The target was a bacterial NADPH-dependent 7-cyano-7-deazaguanine reductase: MSDTASFRDTLEVFENPAPTRNFTIEHHCPEFTSVCPKTGQPDYGTIVFTYVPDRVCVELKSLKMYLQKFRNEGIFYEQVTNRILDDFVAVVQPRKVTVESKWTPRGGLNSNIIVTYPDEA

The starting binder was a nanobody, numbered sequentially along its chain: QVQLVESGGGLVQAGGSLRLSCGASGTSLSTVSVGWYRQASGKQRELVASIDSDGTTDYADSVKGRFTISRDNAKNTVYLQMNSLKPEDTAVYYCKAFDLRGYKAYFYWGQGTQVTVSS

Backbone model:
Amino acid sequence: MSDTASFRDTLEVFENPAPTRNFTIEHHCPEFTSVCPKTGQPDYGTIVFTYVPDRVCVELKSLKMYLQKFRNEGIFYEQVTNRILDDFVAVVQPRKVTVESKWTPRGGLNSNIIVTYPDEA
Amino acid sequence: QVQLVESGGGLVQAGGSLRLSCGASGTSLSTVSVGWYRQASGKQRELVASIDSDGTTDYADSVKGRFTISRDNAKNTVYLQMNSLKPEDTAVYYCKAFDLRGYKAYFYWGQGTQVTVSS
């Protein structure tokens, strides 16, 4: 397992232009890839961010660069989706965010992972 | 290290007034944006007022005309003057400083102060 702790340093932000309004931003990132830790083969998916910003919004070029850092990481779908949520929350501190990863079928299985901050009961 | 400490909360009857204070150490509030947030029991924390480093203010619609945010640079303190208080203003009030240095943001929260407005 490689050290991915610094990946979040890639994320950049800019000031939310309307901080007294709750508005939703949705980013669809269809070119996501990582490596299956069991088989060593590439996994392909779409990462969808749906968030309400507080004081800052994520800068899109930096988000693209951040996601690309995972392309050679051996990491399970569940691991990477939760890691992306944790990194996004740490950097952006949104009022709320949902990260969904939608994976192309593999071995007859089709997986979607959905994680939300704040964590709901 | 940066510390924010809120004060001035308490119990007040509807129609009354309170002034909240947010004092800072370890940073100057004159160079950052400061916001007051509130969190009512069982609800999400919401931004009610903000003041930028240049003095520009903004308010949530629910408090506009009743609340005033201000900054005293000599005391390194930000205030929230709350007038015409209503029971729905009951919440824990937090101050948050936000410092955007280039492309990176730094956030500091206070511990909160309770405001209770009785009918």

All structures and binding effects here were predicted from modelled interfaces, not measured.

## Round 1: Ser33Glu and Tyr103Gln

The binder's Ser33, in CDR1, grazed the target's Glu15 and Arg55. Its Tyr103, in CDR3, lay against target Glu12 and formed a backbone-to-backbone hydrogen bond with Val13. Adding Ser33Glu and Tyr103Gln was predicted to weaken binding, so the starting design remained the incumbent. Gln103 kept both contacts. Glu33 formed a salt bridge with Arg55 but sat near Glu15, where repulsion may have offset the gain.

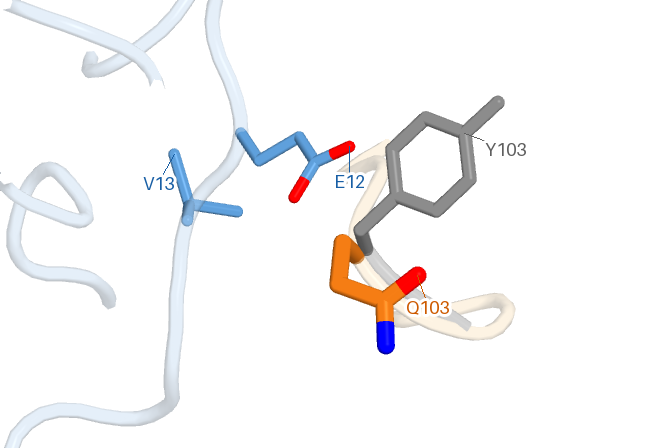
Tyr103Gln beside target Glu12 and Val13, with the old side chain gray, the new one orange and target residues blue. Dashes in these pictures mark polar contacts in a single prediction; the discussion ignores those that don't recur across predictions.

## Round 2: Ser33Met and Phe107Met

Ser33 was mutated again, with CDR3's Phe107, which rested on target Val56 and Gln93. The variant's computed binding was weaker than the incumbent's. Met33 added no real contact, and both Met107 and the binder's Phe98 lost Val56, suggesting poorer hydrophobic packing.

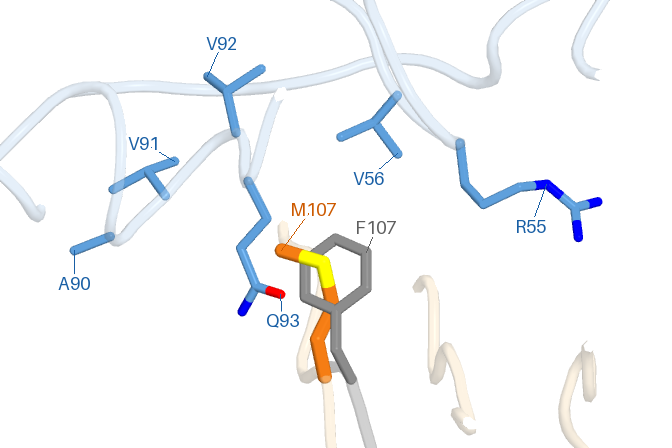
Phe107Met near target Val56 and Gln93.

## Round 3: Asp58Trp and Lys104His

CDR2's Asp58 hydrogen-bonded to target Thr20, and CDR3's Lys104 to the backbone of target Asp9 and Leu11. Predicted affinity fell sharply. Trp58 lay on target Pro19 instead, framework Leu47 lost Thr20, and His104 reached only Leu11. Histidine probably lacked lysine's reach, though either mutation could have dominated.

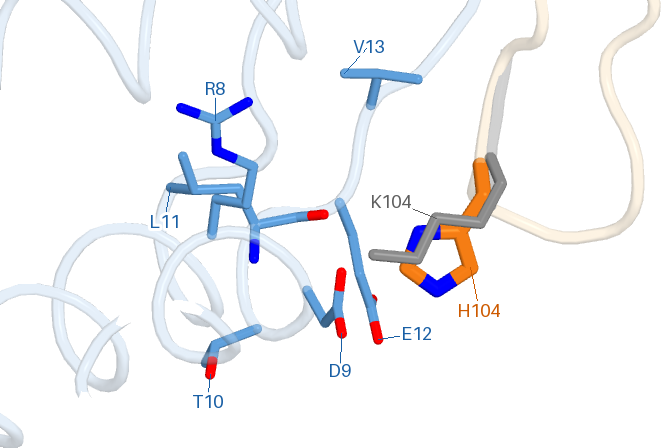
Lys104His near target Asp9 and Leu11.

## Round 4: Phe98Ile and Leu100Ile

In CDR3, Phe98 covered target Glu15, Arg55 and Val56, while Leu100 touched Glu15. The predicted outcome was essentially unchanged affinity, and the incumbent stayed. Ile98 kept only Arg55, but Ile100 touched Glu15 and Val56, and binder Ser33 hydrogen-bonded to Glu15, plausibly compensating.

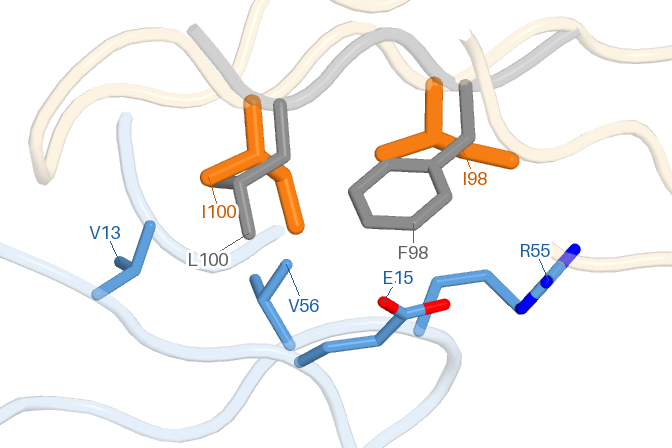
Phe98Ile and Leu100Ile with target Glu15, Arg55 and Val56.

## Round 5: Phe98Tyr and Phe107Tyr

These phenylalanines both touched target Val56, and each received a hydroxyl. The prediction flagged affinity as down. Tyr107 hydrogen-bonded to the backbone of target Val91 and Val92 but left Val56, and Tyr98 lost Glu15. Burying a hydroxyl means stripping away its water, a cost the new bonds may not have repaid.

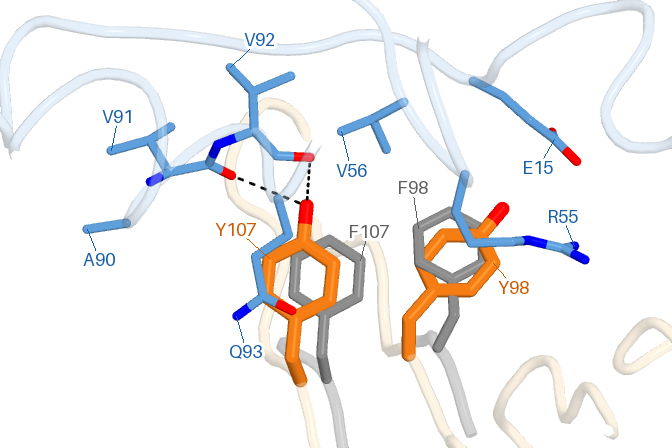
Phe98Tyr and Phe107Tyr among target Val56, Val91 and Val92.

## Round 6: Leu100Tyr and Lys104Phe

Leu100 lay on target Glu15, and Lys104 bonded to the target backbone. In modelled binding, the advantage went to the incumbent. Tyr100 spread over target Val13, Phe14 and Glu15 and bonded to Val13's backbone, while Phe104 merely leaned on Glu12. Losing lysine's hydrogen bonds and its charge near acidic residues likely outweighed the added packing.

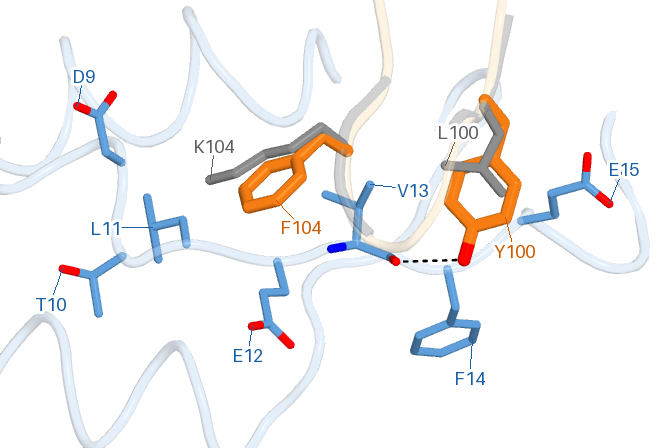
Leu100Tyr and Lys104Phe along target Asp9 to Glu15.

## Round 7: Phe98Gln and Tyr103Trp

Phe98 spanned target Glu15, Arg55 and Val56, and Tyr103 met Glu12 and Val13. Together, these mutations were expected to loosen binding. Trp103 kept its contacts and added target Glu59, but Gln98 retained only Arg55, making lost nonpolar packing at 98 the likelier cause.

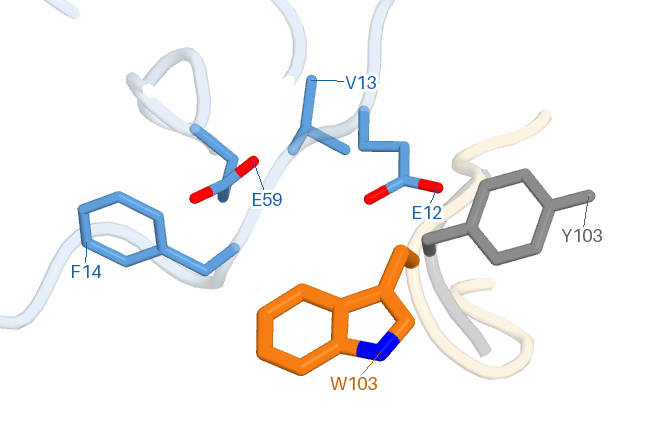
Tyr103Trp with target Glu12, Val13 and Glu59.

## Round 8: Asp54Glu and Phe98Leu

The binder's Asp54, in CDR2, had no stable target contact, whereas Phe98 touched target Glu15, Arg55 and Val56. This variant was predicted to bind more strongly and became the incumbent. Glu54 also stayed clear of the target. Leu98 kept Glu15 and Val56, while binder Ser33 bonded to Glu15 and Leu100 reached target Phe14. The smaller leucine may have let its neighbors settle closer, although it was not tested alone.

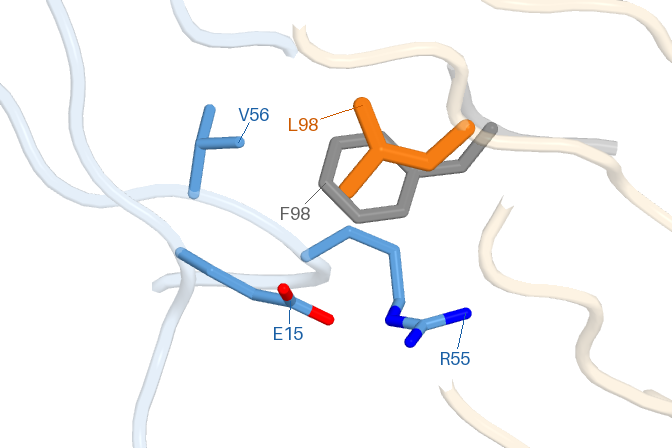
Phe98Leu beside target Glu15, Arg55 and Val56.

## Round 9: Ser53Lys and Leu100Ile

CDR2's Ser53 made no lasting contact, and Leu100 now lay on target Phe14 and Glu15. Relative to the new incumbent, computed affinity was lowered. Lys53 found no partner and Ile100 lost Phe14, so isoleucine's branching near the backbone perhaps fitted poorly alongside Leu98.

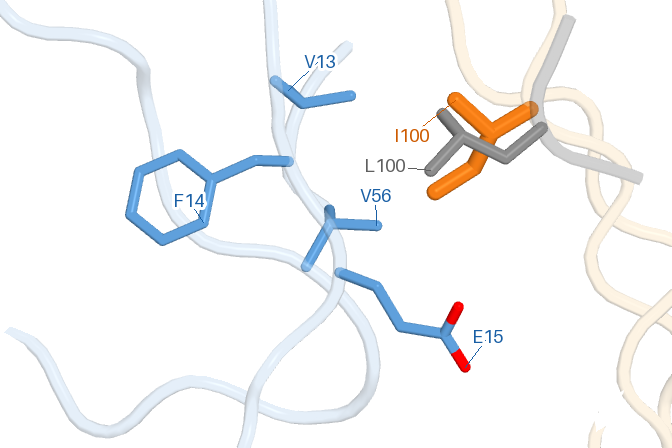
Leu100Ile near target Phe14 and Glu15.

## Round 10: Leu98Phe and Phe107Tyr

Leu98 touched target Glu15 and Val56, and Phe107 touched Val56 and Gln93. The prediction was a large loss of affinity. Restoring Phe98 regained target Arg55, but binder Ser33 lost its bond to Glu15. Tyr107 again traded Val56 for backbone hydrogen bonds. Both changes probably contributed.

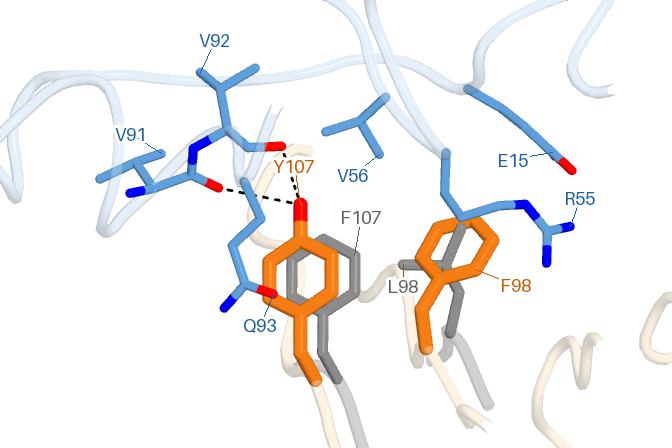
Leu98Phe and Phe107Tyr around target Arg55, Val56 and Val91.

## Round 11: Gly35Lys and Leu100Met

CDR1's Gly35 only brushed target Arg55, while Leu100 contacted Phe14 and Glu15. Predicted affinity was marked far down. The variant could not be placed reliably on the target, so its contacts were unknown. A long cation replacing glycine might have crowded and repelled Arg55.

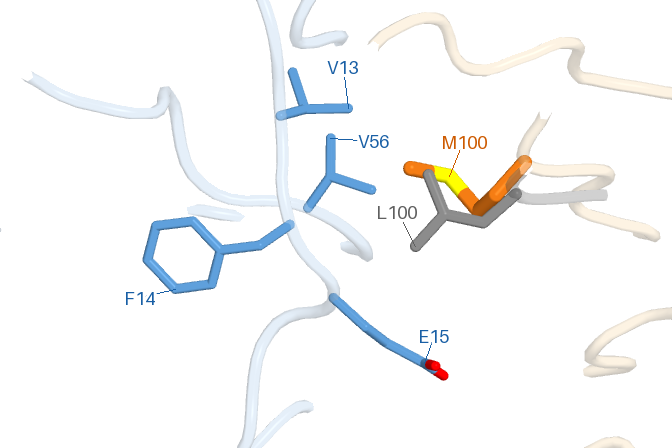
Leu100Met, laid onto the earlier design's pose, near target Phe14 and Glu15.

## Round 12: Thr31Glu and Ser53Lys

Neither CDR1's Thr31 nor CDR2's Ser53 engaged the target consistently. Computed binding was roughly a tie, leaving the incumbent in place. Both new side chains also lacked stable contacts. This tolerance of Lys53 pointed toward Ile100 as the liability in round 9.

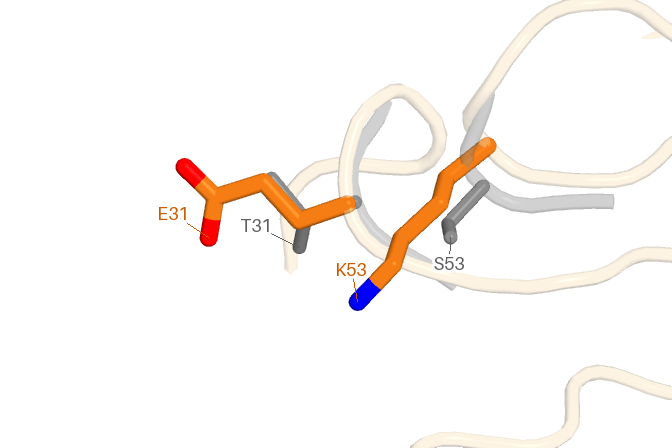
Thr31Glu and Ser53Lys, with no target residue close enough to draw.

## Round 13: Ser50Gly and Leu98Thr

CDR2's Ser50 skimmed target Pro19 and Arg55, and Leu98 rested on Glu15 and Val56. Adding these mutations was predicted to weaken binding. Gly50 lost contact, Thr98 touched only Arg55, and binder Ser33 and Asp58 lost their hydrogen bonds. Threonine was probably too short and polar to replace leucine.

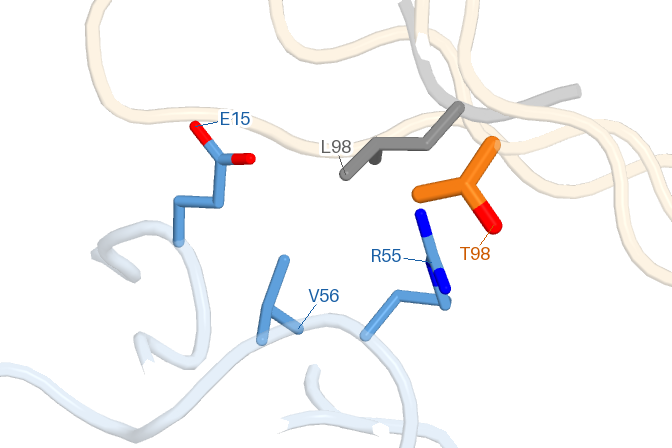
Leu98Thr with target Glu15, Arg55 and Val56.

## Round 14: Ser33Ile and Phe107Ile

Ser33 hydrogen-bonded to target Glu15, and Phe107 sat on Val56 and Gln93. The variant's modelled binding was far weaker than the incumbent's. No dependable pose emerged, leaving the cause uncertain, but isoleucine offered neither serine's hydroxyl nor phenylalanine's broad face.

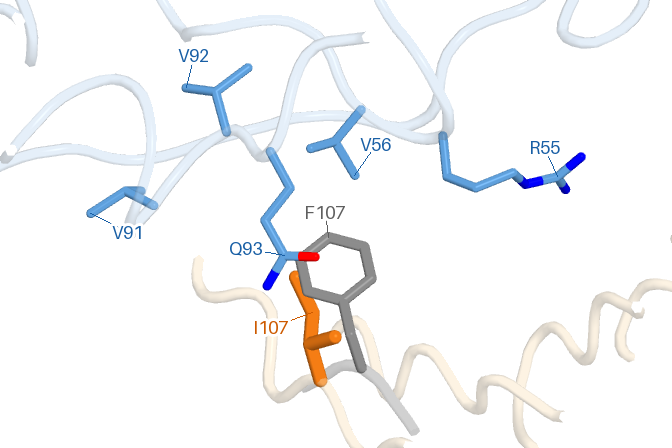
Phe107Ile near target Val56 and Gln93.

## Round 15: Gly35Arg and Ser50Asp

Gly35 and Ser50 both lay just within reach of target Arg55. Expected affinity dropped steeply. Again the binder's placement was uncertain. As in round 11, a large cation occupied position 35, hinting at too little room or repulsion from Arg55.

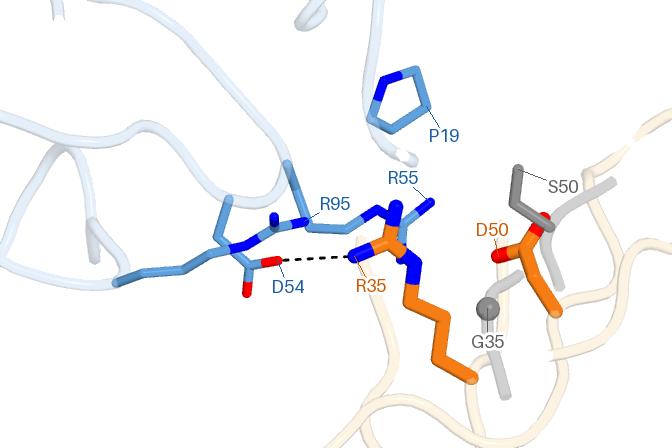
Gly35Arg and Ser50Asp near target Pro19, Asp54 and Arg55.

## Round 16: Asp58Ser and Tyr59Leu

In CDR2, Asp58 bonded to target Thr20, which Tyr59 touched lightly. No clear change in affinity was predicted, and the incumbent was kept. Ser58 and Leu59 made only glancing contacts. The Asp58 bond thus appeared dispensable, so its loss alone probably did not explain round 3.

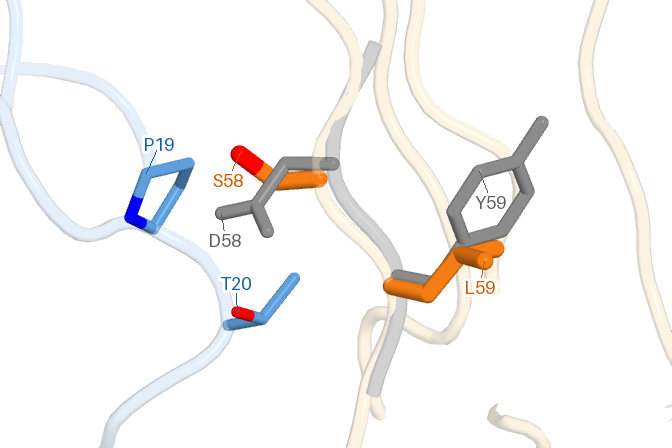
Asp58Ser and Tyr59Leu beside target Pro19 and Thr20.

## Round 17: Gly102Asn and Ala105Pro

In CDR3, Gly102 had no persistent contact, and Ala105 grazed target Val13 and Val56. Predicted affinity went up, and the variant became the incumbent. Asn102 brushed target Glu12, and Pro105 nestled against Val13 and Val91, although Leu100 left Glu15. Proline plausibly added nonpolar contact and stiffened the loop, but neither mutation was tested alone.

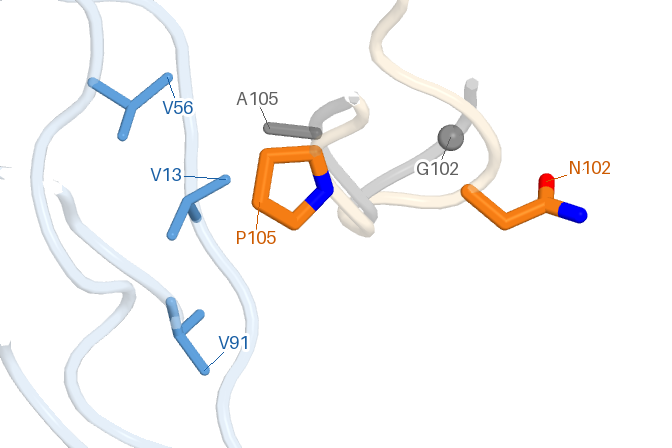
Gly102Asn and Ala105Pro near target Val13, Val56 and Val91.

## What the target wanted

The best design carried Asp54Glu, Phe98Leu, Gly102Asn and Ala105Pro, and was predicted to bind far better than the start, with a confidently modelled interface: QVQLVESGGGLVQAGGSLRLSCGASGTSLSTVSVGWYRQASGKQRELVASIDSEGTTDYADSVKGRFTISRDNAKNTVYLQMNSLKPEDTAVYYCKALDLRNYKPYFYWGQGTQVTVSS

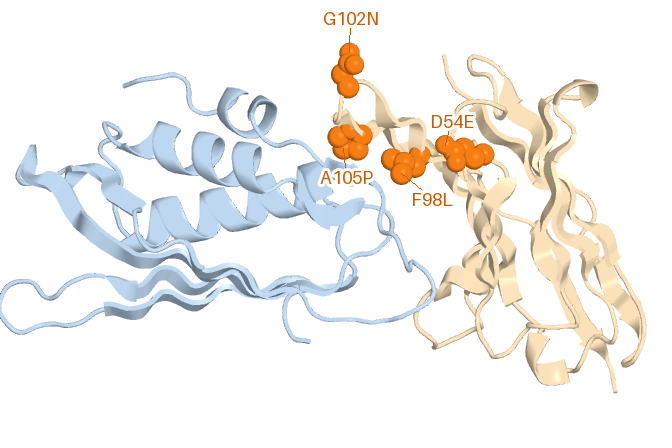
The final complex, with the target pale blue, the binder pale orange and side chains differing from the start as orange spheres.

The predictions favored a closely fitting, largely nonpolar CDR3: Leu98 on target Glu15 and Val56, Leu100 on Val13 and Phe14, Pro105 on Val13 and Val91, and Phe107 on Arg55, Val56 and Gln93. Polar contacts surrounded this core. Binder Lys104 bonded to the backbone of target Asp9 and Leu11, Tyr103 paired with Val13's backbone, and Ser33 supplied a small hydrogen-bond donor for Glu15. Binder Tyr37 and Lys96 held target Asp54, and Leu47 covered Pro19 and Thr20, though these three were never varied.

Binder positions 31, 53, 58 and 59 tolerated some change. The predictions disfavored variants with large cations at 35, polar residues at 98, tryptophan at 58, or replacements for Ser33, Lys104 or Phe107. Since mutations always came in pairs, each single-position preference remained an inference.